# Substitutions in a nanobody against a nucleotide kinase

The target was a nucleotide kinase from Eubacteriales, and the site lay mostly in its loops. The binder was a 119-residue nanobody, numbered sequentially here and not by an antibody scheme.

Target sequence: MRHIFLTGSVQCGKSTVITRVLEAWSGAVGGFRTGFGPDRACPERLLYLWSAAEPACYDSDHAVVKFFNGCAPEAIPGRFDALGTAYLTGTPTLWVMDECGRLERDALTFQQAILEKLEGDTPVLGVVREGFPGWTKTIADHPNVELITVTEGNRDALPERILEKLRAN

Starting nanobody: QWQLVESGGGLVQAGGSLRLSCTASGFTFSTYDMGWYRQTAGNEREWVAFINIEGHTYYADSVKGRFTISRDNAKNTVYLQMNSLKPEDTAVYYCAAVRQYGYDFKLYWGQGTPVTVSS

Predicted starting complex, target first:
Amino acid sequence: MRHIFLTGSVQCGKSTVITRVLEAWSGAVGGFRTGFGPDRACPERLLYLWSAAEPACYDSDHAVVKFFNGCAPEAIPGRFDALGTAYLTGTPTLWVMDECGRLERDALTFQQAILEKLEGDTPVLGVVREGFPGWTKTIADHPNVELITVTEGNRDALPERILEKLRAN
Amino acid sequence: QWQLVESGGGLVQAGGSLRLSCTASGFTFSTYDMGWYRQTAGNEREWVAFINIEGHTYYADSVKGRFTISRDNAKNTVYLQMNSLKPEDTAVYYCAAVRQYGYDFKLYWGQGTPVTVSS
Repeated sequence: MRHIFLTGSVQCGKSTVITRVLEAWSGAVGGFRTGFGPDRACPERLLYLWSAAEPACYDSDHAVVKFFNGCAPEAIPGRFDALGTAYLTGTPTLWVMDECGRLERDALTFQQAILEKLEGDTPVLGVVREGFPGWTKTIADHPNVELITVTEGNRDALPERILEKLRAN
Repeated sequence: QWQLVESGGGLVQAGGSLRLSCTASGFTFSTYDMGWYRQTAGNEREWVAFINIEGHTYYADSVKGRFTISRDNAKNTVYLQMNSLKPEDTAVYYCAAVRQYGYDFKLYWGQGTPVTVSS
């Protein structure tokens, strides 16, 4: 079973590609997504993590990282492990992992749950940030993972190609 | 050079309505999320309403049911319809254009349009 992880520059639309694939996916979806909410232009803002099977949720119970202008981001203790592992349970036909990066570097239980899914038979569609040493290198180098670099030139064609690849497995 | 120009602010009595507009130039409007923020003297700017590039809208609890955000990409304009205005809505209202850039943002602010709601 081949997993697909998207990578590329910060402005290339990786989450939009995932959204387009999910709009066409007919089976049950599990996993997680992350993103900033309406507070993103404020000096103090939060990164949120929610179930990939549901619409984005921007309440305080879904916050995983605090961001402050001029300061390093602060992971909220225990949040990645609690929320992330809860959303990686069950038996979906597709796991979504949007995204894997450096902010959860100390969330070892969450990391282990992610890596366990890469060993399994259920396909994974995720995003991995590149360009730094760390735990996500295990994802990028995993024998079951195909990395696809998203660019402005290919992003519009990618959802259909990804669906074909995931369905063929 | 980019520009965001707000208009439509002014003085209105409580219970009244105003429609704010913000017209953008100098960047690709359709690729930016848009929001309205407001600020009173001595306080930090707070978000009011937000509309992403897919058209999904979000509102602060204090304005839900009274305010409506919309966008017209053909006119490079975002709107805020403010109904049932209250004196506590008095503030300078700012338009913001936001494009996510990893964990950072490209952020443009307008100059602000004052709104005063008299009791």

At the start, the nanobody's CDRs and framework gathered around the target loop from Phe36 to Ala41, where Arg40 formed a salt bridge with binder Asp33. CDR3 also reached target Val10, Gln11, Phe67, Leu103 and Arg129. Each step modified the current lead, meaning the best design so far. All structures and binding effects are model predictions, and experiments might show otherwise.

## Step 1: F50W and Y58H

In CDR2, Phe50 lay against target Pro38 and Arg40, and Tyr58 against Pro38 and the target's own Tyr58. The predicted effect of the pair on binding was strongly unfavorable. The variant could not be placed reliably, and neither substitution can be blamed alone.

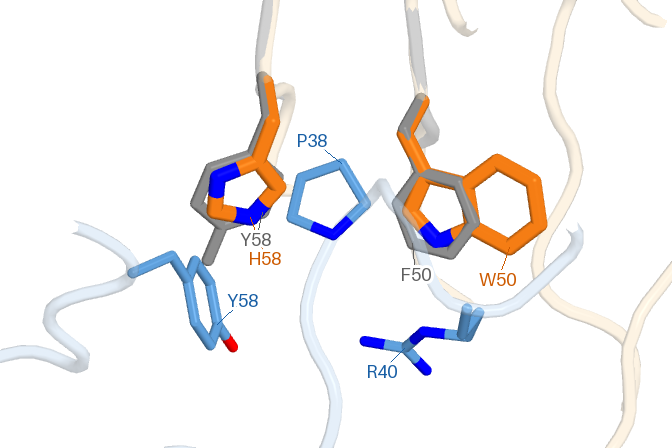
F50W and Y58H overlaid on the earlier pose near target Pro38, Arg40 and Tyr58, with old side chains gray, new ones orange and target residues blue. In every panel, a dashed line is a polar contact in that particular model; a bond that most other predictions lack is treated as absent in the text.

## Step 2: G102D

Gly102 in CDR3 just grazed target Val10, Phe36 and Arg129. Following G102D, the nanobody was expected to bind less tightly. No dependable pose emerged, but this position may lack room for a side chain or need glycine's flexibility.

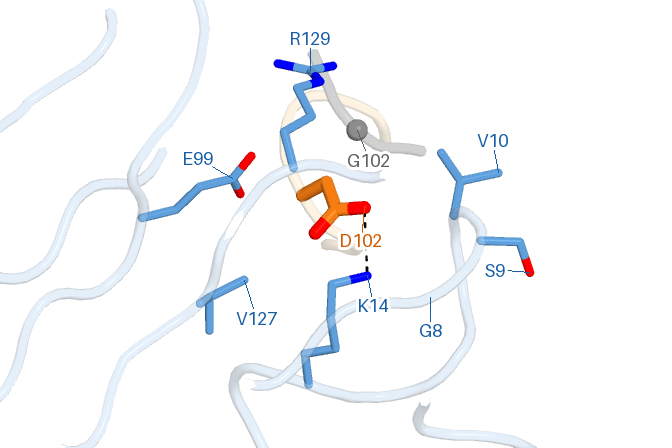
G102D with target Val10, Lys14, Glu99 and Arg129.

## Step 3: Q100W and Y101L

In CDR3, Gln100 rested on target Phe36, and Tyr101 on target Val10 and Gln11. In silico, the variant's affinity fell steeply. Its placement was uncertain, so crowding by the tryptophan is only a guess.

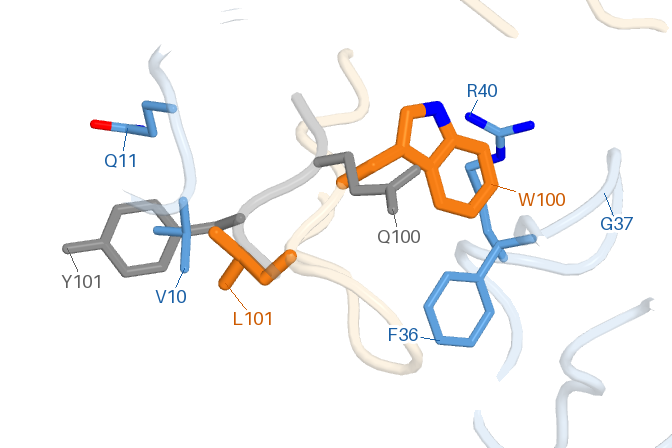
Q100W and Y101L overlaid on the earlier pose near target Val10, Gln11 and Phe36.

## Step 4: F105L

Phe105 in CDR3 contacted target Phe36 and Arg40. For predicted binding, F105L was beneficial, and the variant became the current lead.

Leucine met target Ala41 and Arg45 in a shifted pose. Binder Asp33 and Phe50 gained contact with target Ala41, framework Trp47 traded target Pro38 for Pro43, and framework Tyr37 let go of target Pro38 and Ala41. The smaller side chain probably allowed a better seating against the loop.

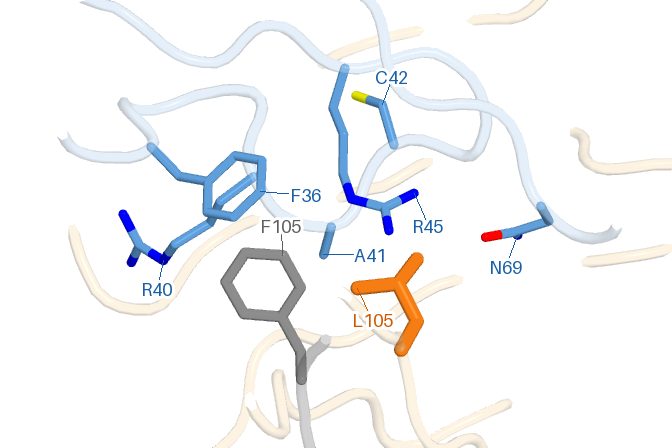
F105L with target Phe36, Arg40, Ala41 and Arg45.

## Step 5: Y103M

Tyr103 in CDR3 nestled among target Phe36, Phe67, Leu103 and Arg129, hydrogen-bonding to Glu99 and, through its backbone, to Arg45. The prediction for Y103M was a large loss of affinity. Methionine kept the hydrophobic contacts and backbone bond but lost target Glu99 and Arg129, suggesting that this pocket rewards a ring with a polar tip.

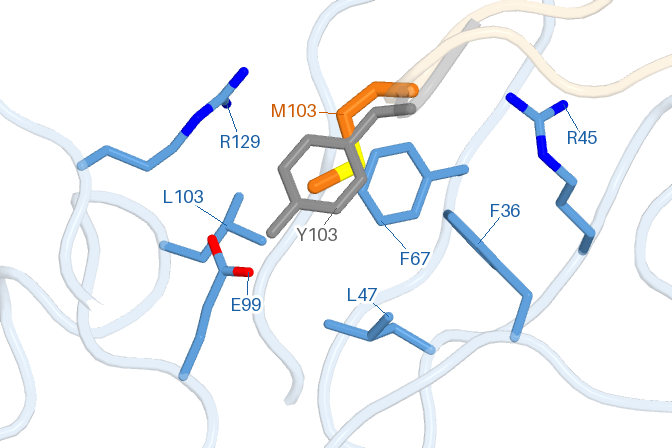
Y103M with target Phe36, Phe67, Glu99, Leu103 and Arg129.

## Step 6: Y103L and L105F

Binder Tyr103 filled that pocket, while Leu105 touched target Ala41 and Arg45. Judged against the current lead, the pair reduced modelled binding.

The new leucine reached only target Phe36 and Leu103, and the phenylalanine merely brushed Arg40 and Arg45. The nanobody shifted, returning its Tyr37 to the target loop. Both the lost pocket hydrogen bonds and the reseating may have contributed.

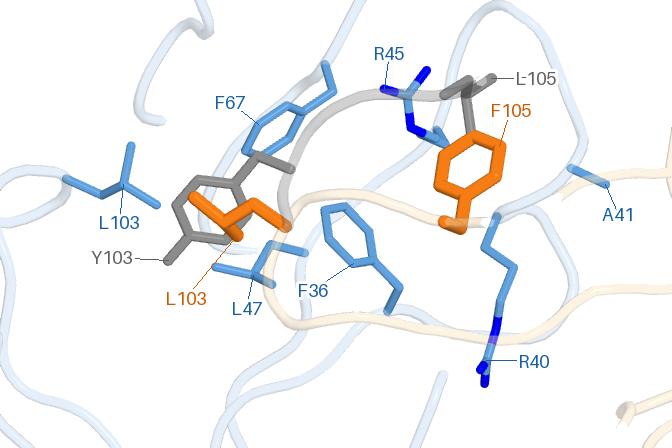
Y103L and L105F with target Phe36, Arg40, Arg45 and Leu103.

## Step 7: G102Q

Binder Gly102 now made only glancing contact with target Val10 and Phe36. When G102Q was evaluated, the computed call was strongly unfavorable. As with aspartate, there was no reliable pose. Glutamine is uncharged, so space or backbone geometry seems a likelier constraint than charge.

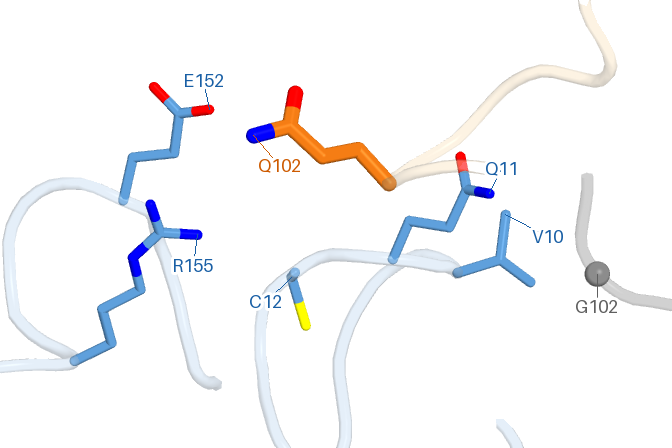
G102Q overlaid on the earlier pose near target Val10, Gln11 and Cys12.

## Step 8: L105V

Binder Leu105 sat against target Ala41 and Arg45. With valine there, the nanobody was predicted to bind less tightly. Valine touched target Arg40 instead, and binder Tyr37 and Trp47 regained contacts from the starting pose. Losing the hold on target Arg45 may have undone the newer seating.

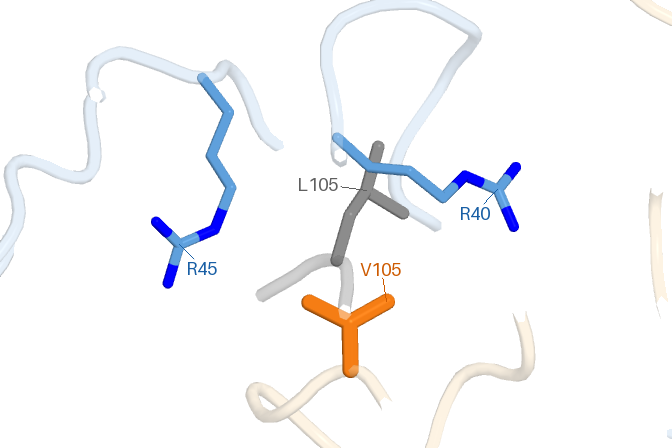
L105V with target Arg40 and Arg45, the old binder overlaid on the new pose.

## Step 9: I53T and Y58F

In CDR2, Ile53 scarcely reached target Arg40, while Tyr58 covered target Pro38, Asp39 and Cys42 and hydrogen-bonded to the Asp39 backbone. Computed affinity improved, and both substitutions joined F105L in the current lead.

Binder Thr53 hydrogen-bonded to target Arg40, and Phe58 kept the ring contacts without the hydroxyl's bond. A polar partner for the arginine plausibly helped, although neither substitution was tested alone.

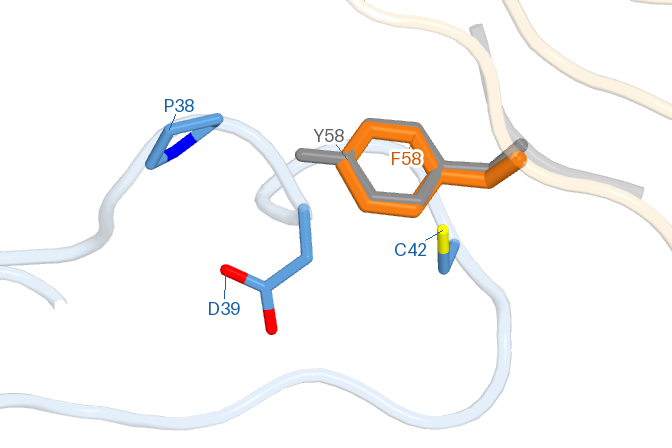
Y58F with target Pro38, Asp39 and Cys42.

## Step 10: Y101F

Binder Tyr101 leaned on target Val10 and Gln11. As far as predicted binding went, Y101F was neutral, and it was not carried forward. Phenylalanine retained only target Val10, so the hydroxyl and the Gln11 contact appeared dispensable.

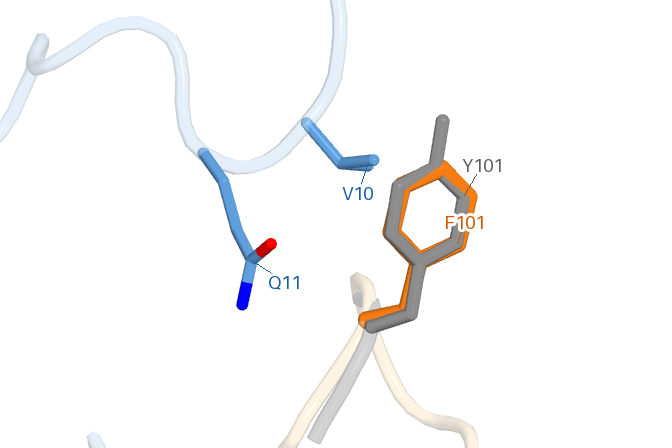
Y101F with target Val10 and Gln11.

## Step 11: D33E and Q100D

Asp33 in CDR1 formed a salt bridge with target Arg40 and touched Ala41. Binder Gln100 contacted target Phe36 and Arg40, hydrogen-bonding to the Arg40 backbone and, through its own backbone, to Gln11. The predicted outcome was a large loss of affinity.

No trustworthy pose remained. The longer glutamate might have misaligned the salt bridge, or the new aspartate might have been poorly tolerated beside target Phe36.

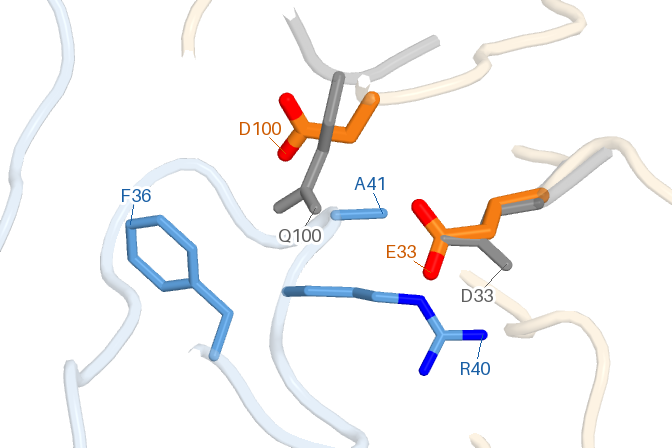
D33E and Q100D overlaid on the earlier pose near target Phe36, Arg40 and Ala41.

## Step 12: F50L

Binder Phe50 by now lay across target Ala41, Cys42 and Pro43. The modelled effect of F50L on binding was an improvement, making this variant the current lead. Leucine kept target Ala41 and Cys42 and gave up Pro43. The contacts do not explain the gain, though a smaller side chain may have fitted with less strain.

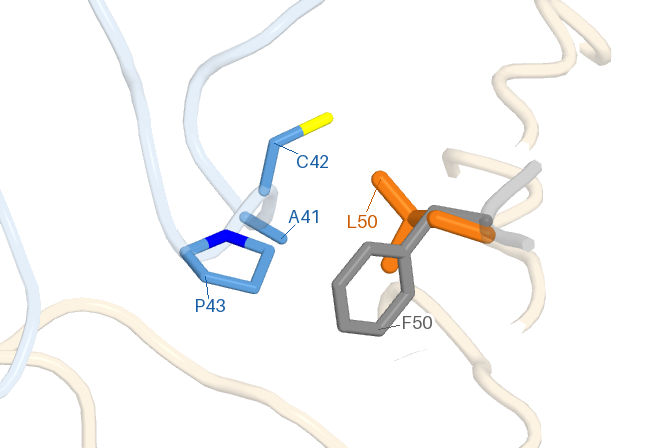
F50L with target Ala41, Cys42 and Pro43.

## Step 13: D33E and Y103W

Binder Asp33 engaged target Arg40 and Ala41, while Tyr103, in its pocket, now hydrogen-bonded to target Arg129 as well as Glu99. The computed verdict on binding was strongly unfavorable. The binding geometry was unresolved. Tryptophan may have been too bulky, but D33E could also have been responsible.

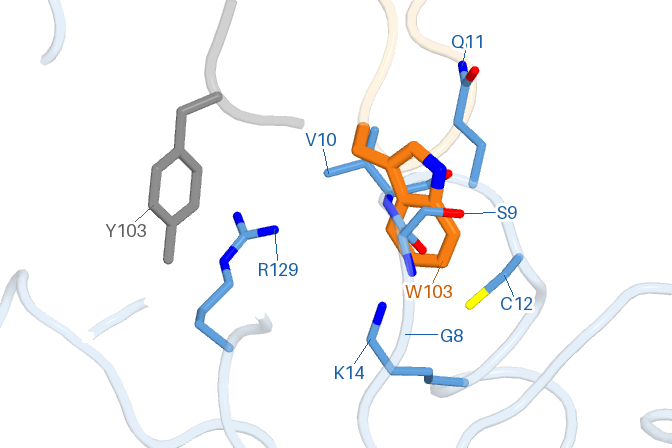
Y103W overlaid on the earlier pose near target Val10, Lys14 and Arg129.

## Step 14: Q100V

Binder Gln100 still touched target Phe36 and Arg40, with hydrogen bonds to Gln11 and the Arg40 backbone. After Q100V, the nanobody was expected to bind about as tightly as the current lead, which was retained. Valine preserved the packing and the backbone bond to target Gln11, suggesting that glutamine's side-chain bond added little.

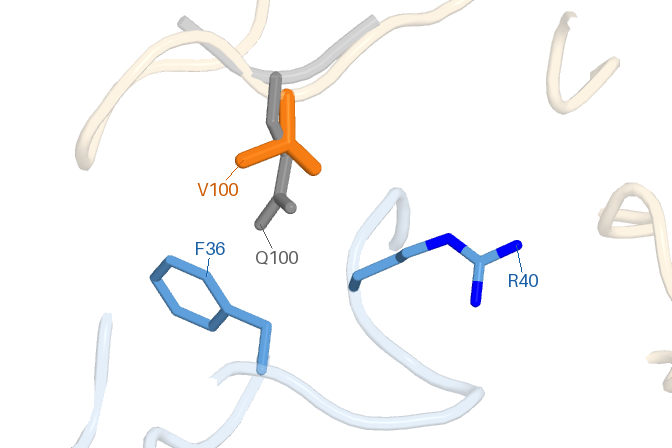
Q100V with target Phe36 and Arg40.

## Step 15: F58L and Y103E

Binder Phe58 covered target Pro38, Asp39 and Cys42, and Tyr103 occupied the pocket around target Phe36 and Glu99. In silico, affinity declined sharply. The variant had no reliable placement. A carboxylate would probably sit badly among hydrophobic residues and near another acid, but the share due to F58L is unknown.

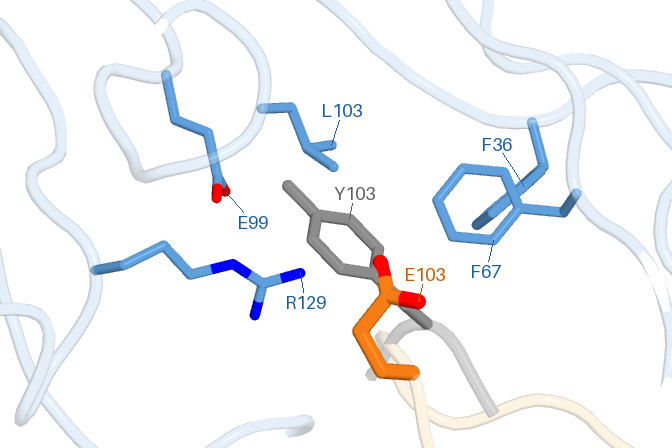
Y103E overlaid on the earlier pose near target Phe36, Phe67, Glu99 and Arg129.

## Step 16: Y101L

In the current lead, Tyr101 touched only target Val10. For modelled binding, Y101L was neutral, and tyrosine stayed. Leucine made the same contact, which apparently needed no aromatic ring. This also cast suspicion on Q100W in step 3, although the background differed.

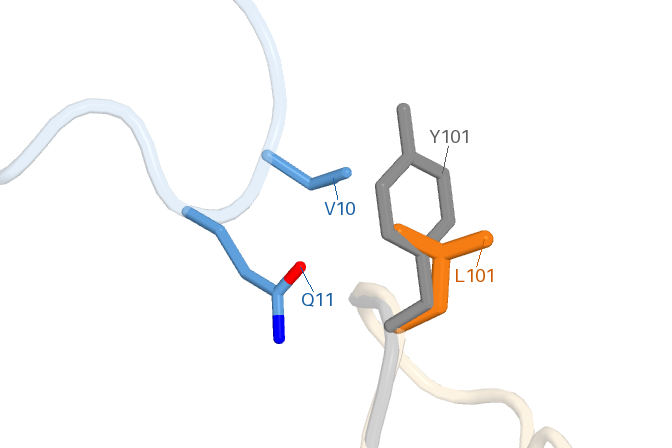
Y101L with target Val10 and Gln11.

## Step 17: N52E and F58H

In CDR2, Asn52 hydrogen-bonded to the target Pro38 backbone and touched Arg40, while Phe58 spanned target Pro38, Asp39 and Cys42. The prediction for the pair was a large drop in affinity.

Glutamate formed a salt bridge with target Arg40 but lost the backbone bond, and histidine kept only Pro38. The pose moved, engaging binder Tyr37 while pulling Asp33 and Leu50 off target Ala41 and Trp47 off target Pro43. The added charge pair apparently could not offset these losses.

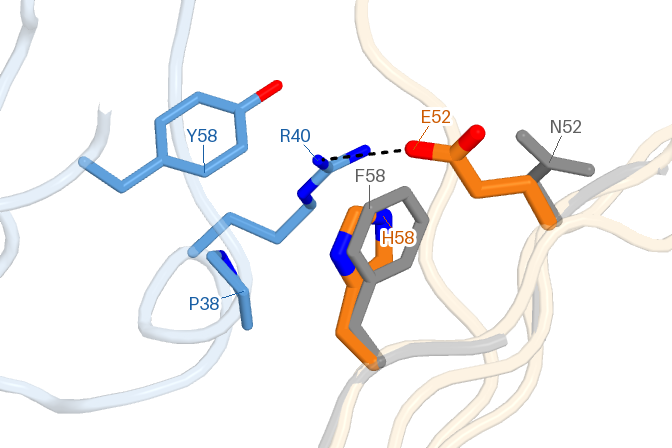
N52E and F58H with target Pro38, Arg40 and Tyr58, the old binder overlaid on the new pose.

## Step 18: L105T

Binder Leu105 again started against target Ala41 and Arg45. Relative to the current lead, the predicted effect of L105T on binding was neutral, so leucine stayed.

Threonine kept target Arg45 and hydrogen-bonded to Asn69, while binder Trp47 and Gln100 lost target Cys42 and Phe36, respectively. Its hydroxyl may explain why it was tolerated where the similarly sized valine, in an earlier background, was not.

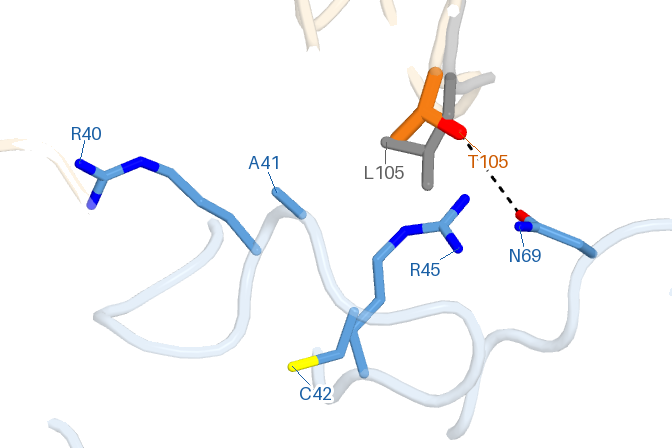
L105T with target Ala41, Arg45 and Asn69.

## The best design and what the target favors

The best design came from step 12 and carried F50L, I53T, Y58F and F105L. Its predicted binding was far better than the starting nanobody's, and its interface was modelled with confidence.

Final nanobody: QWQLVESGGGLVQAGGSLRLSCTASGFTFSTYDMGWYRQTAGNEREWVALINTEGHTFYADSVKGRFTISRDNAKNTVYLQMNSLKPEDTAVYYCAAVRQYGYDLKLYWGQGTPVTVSS

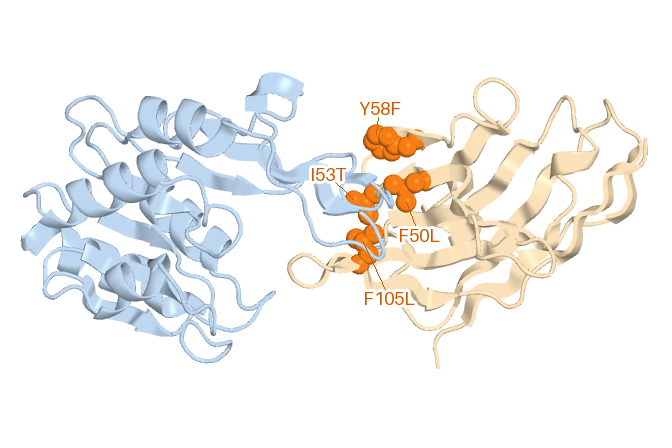
The final complex, with the target pale blue, the binder pale orange and side chains that differ from the start as orange spheres.

In CDR3, the predictions favored Tyr103, with its ring against target Phe36, Phe67 and Leu103 and hydrogen bonds to Glu99 and Arg129. They also favored glycine at binder position 102, and leucine or threonine at 105 to contact target Arg45. Binder positions 100 and 101 were more permissive, with valine tolerated at the former and phenylalanine or leucine at the latter.

Around target Arg40, the favored design placed acidic and polar side chains: Asp33, Asn52, Thr53 and Glu54. Its hydrophobic Trp47, Leu50 and Phe58 covered the neighboring target residues from Pro38 to Pro43. The roles of binder Trp47 and Glu54 rest on contacts alone, and positions 33, 52, 53 and 58 were changed only in pairs.

The predictions argued against adding a side chain at binder position 102, replacing Tyr103, or putting phenylalanine or valine at 105. Less certainly, they disfavored tryptophan at 50 or 100, aspartate at 100, glutamate at 33 or 52, and histidine or leucine at 58.